The target is a DUF2190 family protein, possibly a single domain of it. Its site is made of several loops and neighbouring strand residues, and the binder is a nanobody (VHH).

Target sequence: MRNYVQHGNIVDLTAPLAGVVSGEGFLTGDLFGVAATDASAGQKVSTYLEGVFNLPKVTGAGLIEGQKVFWDATAKKVTASDTGNTLIGHAVETAAAAAVSVAVRLAR

Starting nanobody: QVQLVESGGGLVQAGGSLRLSCAASGSDFIILGMGWYRQAPGKERELVAAITSDGRTTYADSVKGRFTISRDNAKNTVYLQMNSLKPEDTAVYYCNFELTVFFGSRSRYGSYWGKGTPVTVSS

Predicted complex (target, then binder):
């Protein structure tokens, strides 16, 4: 097979202008992933596209185990709102309205 | 929609200075980051400088100490002050904004690029 390149669970992506720190979620266009290491703006960073990660969550609304979740790139937080936000996967735990993080399984 | 307009490029002698500007206008948006890239003929586009919405800056090693990125949030404008210019700085300079654009109750995150402004540094 001559067009196979690699597994797609980790890829090198270009860090955004704000940079990223290890474990931080970020968007490259419509592609969401979690940075494996710190990277400055414009640098390539190994990025997880699969897995379960604790990510920061908007407060004020709860999430239910199995619920679709989206990424608010302005707030850099997981939200239940799909309005203008990128689908990133599903909550794998129920999170209270006051919770500041939630475990998310990354999926399309 | 969103327009990015660069200005301030041109021809300058080595050791001289230029100040680039790039203003974002059009739709309602929030700026998440601003930066300058450059591309010389036959080379890859490279980051020159970046500034975040909270004012953190990043510079390429080749320009550190000579170039300064700054912003005016009231004008949605990013600047690049280029001092002690060298012939190696000759390139097309592109501004880049990372924005969340609003249209009604909806929004969309994206990366937006200017058309480029040429800078030529002669010996």
């Amino acid at each position: 097979m001559r067009n196979y390149v690699q597994h797609g669970n980790i890829v090198d992506l270009t860090a955004p202008l704000a940079g990223v720190v290890s474990g931080e979620g970020f968007l490259t266009g419509d592609l969401f992933g979690v940075a494996a290491t710190d990277a400055s703006a414009g640098q390539k960073v190994s990025t997880y596209l699969e897995g379960v990660f604790n990510l920061p969550k908007v407060t004020g609304a709860g999430l239910i185990e199995g619920q679709k979740v989206f990424w608010d790139a302005t707030a850099k937080k997981v939200t239940a709102s799909d309005t203008g936000n990128t689908l990133i996967g599903h909550a794998v735990e129920t999170a209270a309205a006051a919770a500041v993080s939630v475990a998310v399984r990354l999926a399309r | 929609q969103v327009q990015l307009v660069e200005s301030g490029g041109g021809l300058v002698q080595a050791g001289g200075s230029l100040r680039l500007s790039c203003a974002a206008s059009g739709s309602d948006f929030i700026i998440l980051g601003m930066g300058w890239y450059r591309q010389a003929p036959g080379k890859e586009r490279e980051l020159v400088a970046a500034i975040t919405s909270d004012g953190r800056t990043t510079y390429a090693d080749s320009v550190k100490g000579r170039f300064t990125i700054s912003r005016d949030n009231a004008k949605n404008t990013v600047y690049l002050q280029m001092n002690s210019l060298k012939p190696e700085d000759t390139a097309v300079y592109y501004c880049n904004f990372e924005l969340t654009v609003f249209f009604g109750s909806r929004s969309r995150y994206g990366s937006y690029w200017g058309k480029g402004t040429p800078v030529t540094v002669s010996s």

Nothing here is measured: structures and outcomes alike are computed predictions. Numbering is sequential along each chain, not an antibody scheme.

At the start, the nanobody's Ala50, Thr52, Arg56 and Glu98 gather around the target loop from Pro16 to Ala18, while framework Leu47 rests on target Ala41. Binder Leu32 and Thr100 meet target Thr74, Arg108 forms a salt bridge with target Asp30, and Tyr109 lies against target Leu27 and Ala73.

## Variant 1: Glu98Tyr

Glu98Tyr scores below the starting design. In CDR3, Glu98 lies against target Pro16 and Leu17 and hydrogen-bonds to the Leu17 backbone. The variant has no reliable predicted pose, but a rigid aromatic ring probably cannot reproduce the carboxylate's backbone bond. Glu98 stays.

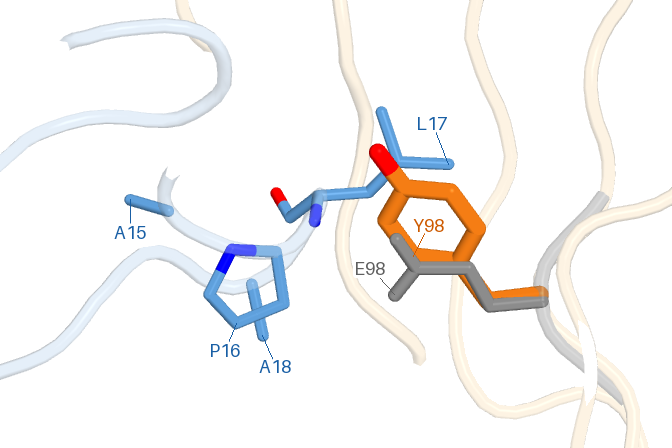
Glu98Tyr overlaid on the earlier pose, with the old side chain gray, the new one orange and target Ala15, Pro16, Leu17 and Ala18 blue. The close-ups each come from a single predicted structure, whose polar contacts are dashed; the text follows the consensus of the predictions, so the two can differ.

## Variant 2: Arg56Leu + Glu98Arg

Arg56Leu + Glu98Arg also scores below the start. Arg56, in CDR2, hydrogen-bonds to the backbone of target Ala18, which a leucine side chain cannot do, and Arg98 replaces a hydrogen-bond acceptor with a donor. The binder's placement becomes uncertain, and either mutation could be responsible.

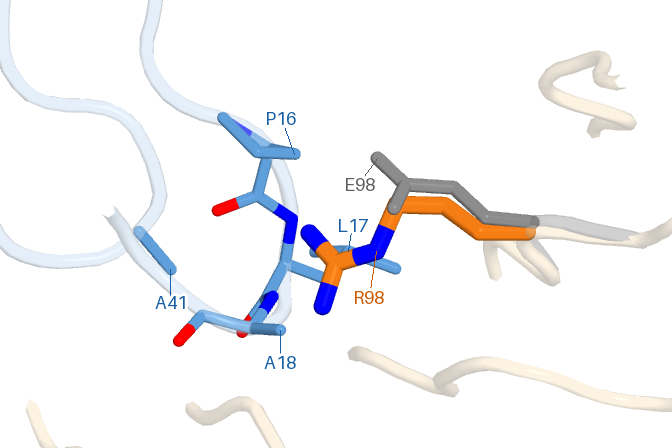
Glu98Arg overlaid on the earlier pose, near target Pro16, Leu17, Ala18 and Ala41.

## Variant 3: Thr52Val + Arg106Ser

Thr52Val + Arg106Ser scores above the start and becomes the best design so far. In CDR2, Thr52 contacts target Ala18, whereas Val52 reaches both Leu17 and Ala18. Exchanging a hydroxyl for a methyl plausibly suits these nonpolar neighbours. CDR3 position 106 only grazes target Thr83 with either side chain, though the pair's effects cannot be separated.

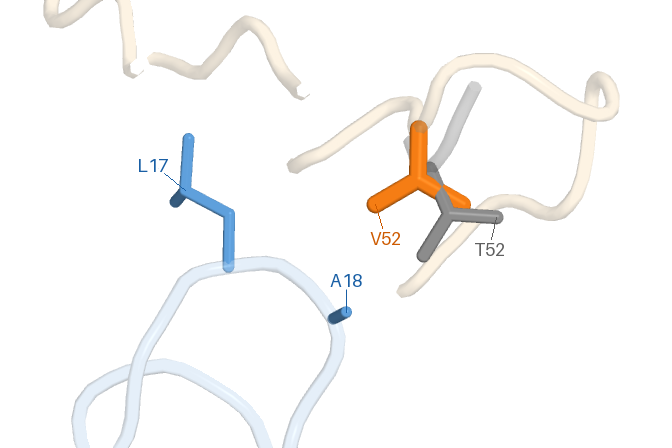
Thr52Val beside target Leu17 and Ala18.

## Variant 4: Thr100His

With Thr100His, the nanobody scores below the best design so far. Thr100 in CDR3 hydrogen-bonds to target Thr74. Histidine can make hydrogen bonds too, but its longer reach may not fit here; the modelled complex is too uncertain to tell.

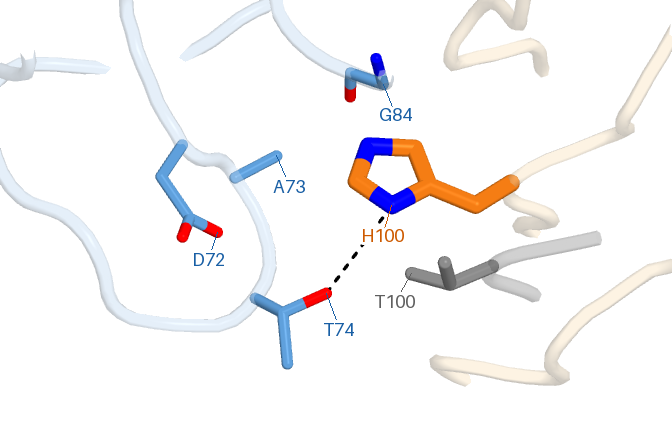
Thr100His with target Asp72, Ala73, Thr74 and Gly84.

## Variant 5: Gly33Lys + Glu98Met

Gly33Lys + Glu98Met scores far below the best design so far. Gly33 in CDR1 just brushes target Leu17, and lysine adds length and positive charge there. Methionine could pack where Glu98 does, but is a poor hydrogen-bond partner for the target backbone. No dependable pose emerges, and both mutations may contribute.

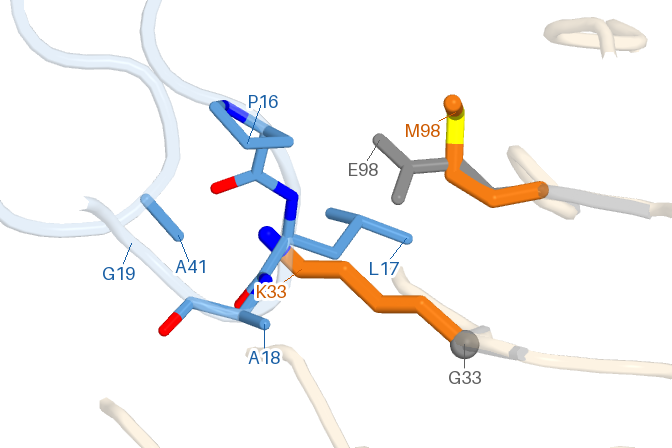
Gly33Lys + Glu98Met overlaid on the earlier pose, near target Pro16 to Gly19 and Ala41.

## Variant 6: Gly35Ile

Gly35Ile lands far below the best design so far. Binder Gly35 makes only slight contact with target Leu17, yet with isoleucine the nanobody cannot be placed reliably. Having no side chain here may be what leaves room for the target's leucine.

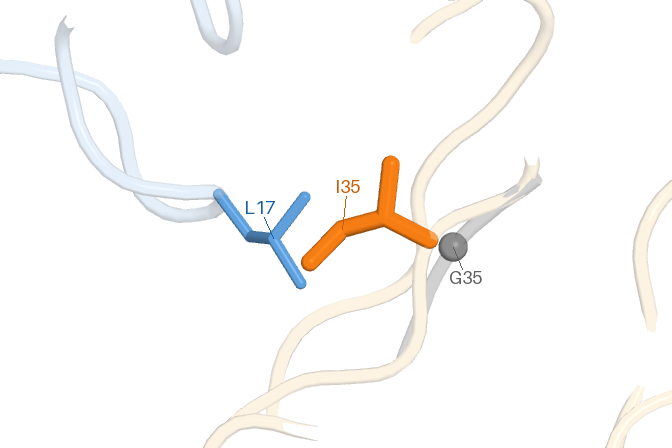
Gly35Ile overlaid on the earlier pose, beside target Leu17.

## Variant 7: Gly33His + Ala50Gly

The pair Gly33His + Ala50Gly scores far below the best design so far. Both positions sit near target Leu17: CDR2 loses the Ala50 methyl that rests on it, while CDR1 gains a bulky ring. Lost packing or new crowding could explain the result, but there is no trustworthy pose to distinguish them.

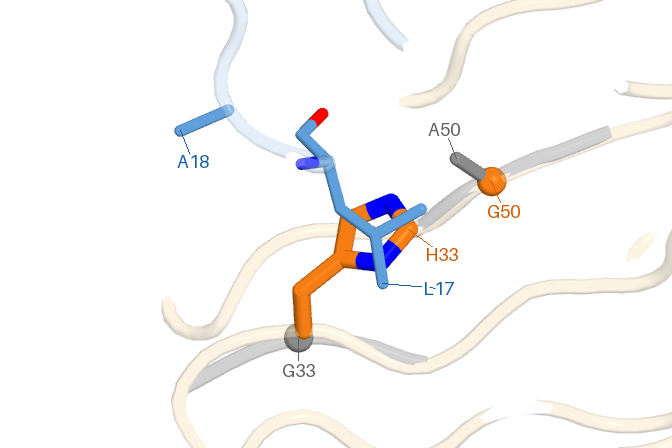
Gly33His + Ala50Gly overlaid on the earlier pose, near target Leu17 and Ala18.

## Variant 8: Gly35Asn

Gly35Asn comes in far below the best design so far. The glycine's light touch on target Leu17 again gives way to an uncertain complex. Since polar asparagine fares like nonpolar isoleucine, the likely problem is size, or a backbone that needs glycine.

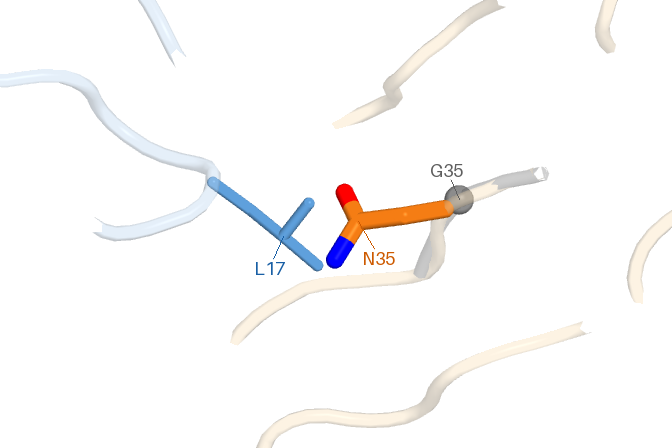
Gly35Asn overlaid on the earlier pose, beside target Leu17.

## Variant 9: Tyr109Thr

Tyr109Thr scores far below the best design so far. This CDR3 tyrosine spans target Leu27 and Ala73, a nonpolar patch well suited to a broad ring. Threonine is probably too short to cover it, although its contacts cannot be assigned with confidence.

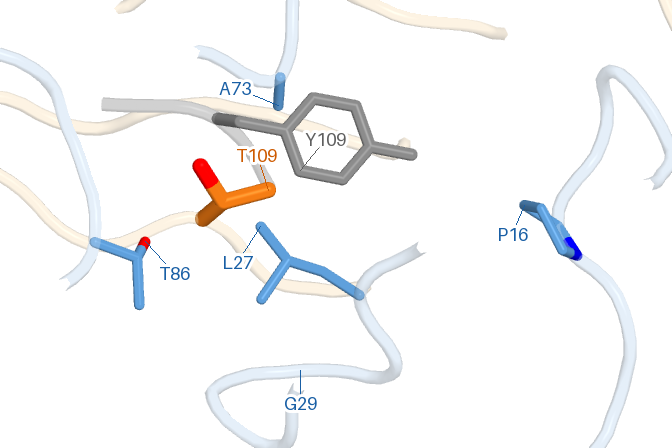
Tyr109Thr with target Pro16, Leu27, Gly29, Ala73 and Thr86.

## Variant 10: Glu98Phe + Ser106Tyr

Glu98Phe + Ser106Tyr falls far below the best design so far. Phenylalanine cannot supply Glu98's hydrogen bond to target Leu17, and tyrosine adds bulk where Ser106 skims target Thr83. The pose is unresolved. Every variant lacking Glu98 has lost ground, suggesting that its bond matters, but only Glu98Tyr tests the position alone.

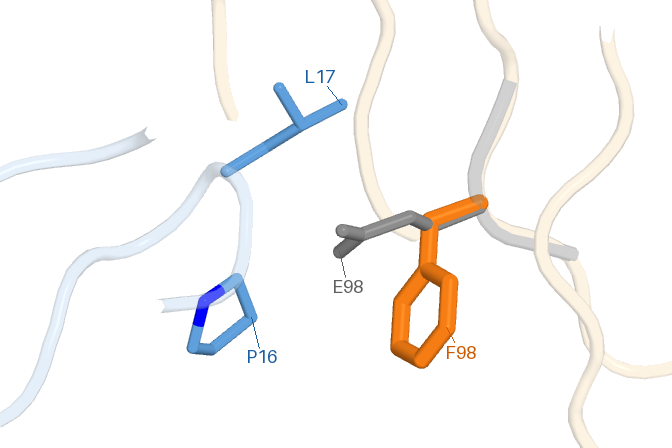
Glu98Phe overlaid on the earlier pose, near target Pro16 and Leu17.

## Variant 11: Val52Pro

Val52Pro scores about level with the best design so far. Proline keeps the contact with target Ala18 but not Leu17, and binder Arg56 loses its hydrogen bond to the Ala18 backbone. These CDR2 contacts appear to have some slack. Val52 is retained.

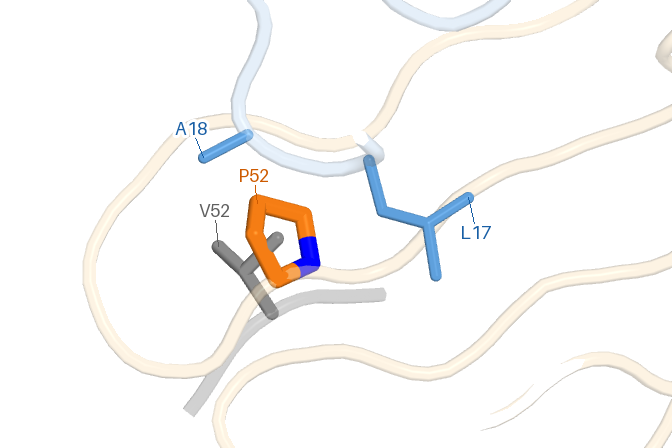
Val52Pro beside target Leu17 and Ala18.

## Variant 12: Tyr109Pro

Tyr109Pro puts the nanobody below the best design so far. The ring covering target Leu27 and Ala73 is gone, and no convincing pose is found. Proline has little reach and restricts the backbone, either of which could disturb this part of CDR3.

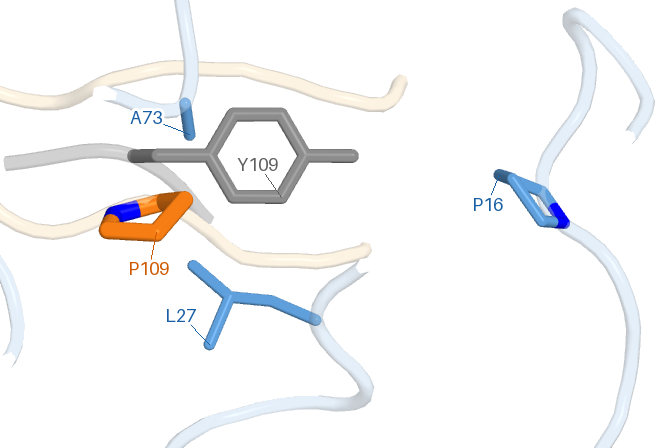
Tyr109Pro with target Pro16, Leu27 and Ala73.

## Variant 13: Leu32His + Arg108His

Leu32His + Arg108His scores above the best design so far, and both mutations carry forward. In CDR1, Leu32 touches target Thr74, while His32 lies against Ala73 as well. In CDR3, Arg108 by now only grazes target Asp30 and Gly84, whereas His108 hydrogen-bonds to Asp30. The compact polar rings may fit these loops more closely, though neither is tested alone.

Elsewhere, binder Phe102 gains contact with target Gly84, and Tyr109 with target Gly29. The improvement comes despite Thr100 losing its bond to target Thr74 and Arg56 sitting near the like charge of target Lys76.

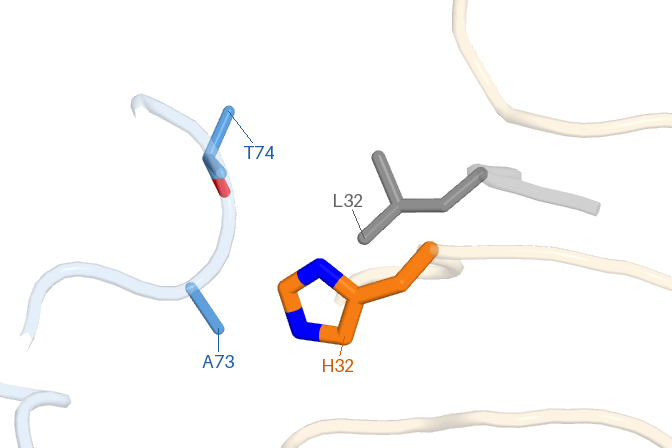
Leu32His beside target Ala73 and Thr74.

## Variant 14: Gly33Asp

Gly33Asp scores far above the best design so far and takes its place. Where glycine hardly reaches target Leu17, aspartate packs against it and forms a salt bridge with target Lys76. Charge complementarity is a likely reason, consistent with the poor showing of the pairs containing Lys33 or His33.

The surroundings adjust too. Binder Tyr37 and Ser53 gain hydrogen bonds to the backbones of target Gly42 and Thr74, respectively, and Arg56 no longer crowds target Lys76. In exchange, His32 loses its packing against target Thr74, and Val52 its contact with target Leu17.

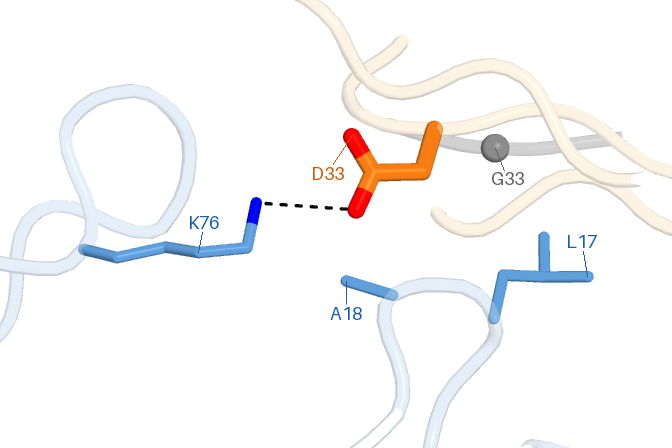
Gly33Asp with target Leu17, Ala18 and Lys76.

## Variant 15: Tyr109Met

With Tyr109Met, the design scores far below the best so far. Methionine preserves the packing against target Leu27 and Gly29 and the backbone hydrogen bond to Asp30, but misses Ala73. That small difference hardly explains so large a drop. Taken with threonine and proline, it suggests that this patch prefers tyrosine's flat, rigid ring.

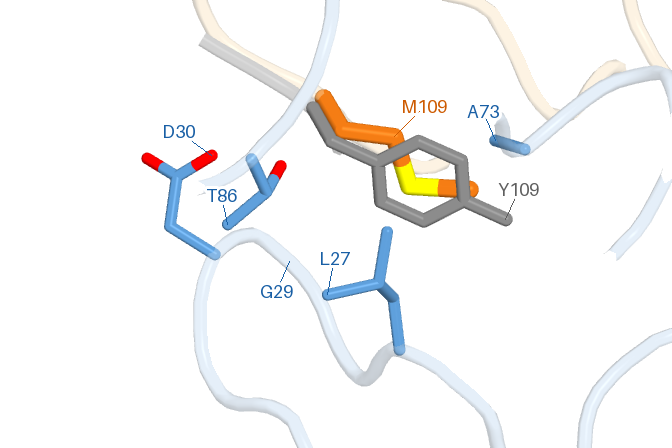
Tyr109Met with target Leu27, Gly29, Asp30, Ala73 and Thr86.

## Variant 16: Phe102Tyr + Ser107Lys

Phe102Tyr + Ser107Lys scores below the best design so far. In CDR3, Phe102 rests on target Gly84, but Tyr102 finds no lasting contact. Ser107 only brushes target Asp30, Gly84 and Asn85, while Lys107 makes a salt bridge with target Asp72.

The pose shifts, and binder Thr100 regains its bond to target Thr74. However, His32 loses its hold on target Ala73 and Thr74, and Asp33 its salt bridge with target Lys76. The new contacts apparently do not repay these losses, and neither mutation can be singled out.

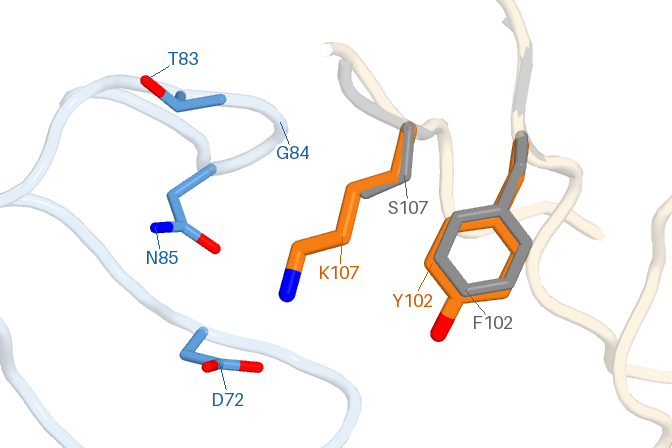
Phe102Tyr + Ser107Lys, with the old binder overlaid on the new pose, near target Asp72, Thr83, Gly84 and Asn85.

## What the predictions favor

The best design overall is variant 14, carrying Leu32His + Gly33Asp + Thr52Val + Arg106Ser + Arg108His. It scores far above the start, and its interface is predicted with confidence.

Final nanobody: QVQLVESGGGLVQAGGSLRLSCAASGSDFIIHDMGWYRQAPGKERELVAAIVSDGRTTYADSVKGRFTISRDNAKNTVYLQMNSLKPEDTAVYYCNFELTVFFGSSSHYGSYWGKGTPVTVSS

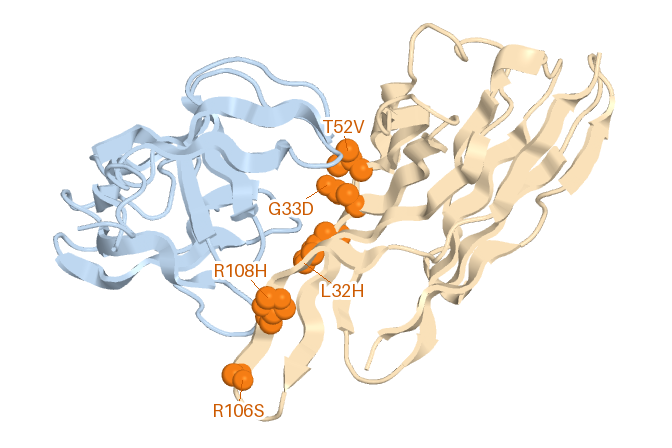
The final complex, with the target pale blue, the binder pale orange and side chains that differ from the start as orange spheres.

The predictions favor a binder that fits closely around target Leu17. Glu98 bonds to its backbone, Tyr37 and Ala50 pack against it, and Gly35 probably leaves it room. A short acidic residue at binder position 33 gives the clearest gain, touching that leucine while pairing with target Lys76. Position 52 accepts compact nonpolar side chains, valine or proline, against target Ala18.

Across the rest of the site, they favor aromatic Tyr109 over target Leu27, Gly29 and Ala73. The histidines at binder positions 32 and 108, supported only as a pair, hydrogen-bond to target Thr74 and Asp30, while Phe102 covers target Gly84.

They argue against adding bulk at binder position 35, replacing Glu98 or Tyr109, putting histidine at 100, or gaining a new salt bridge at the expense of the CDR1 contacts.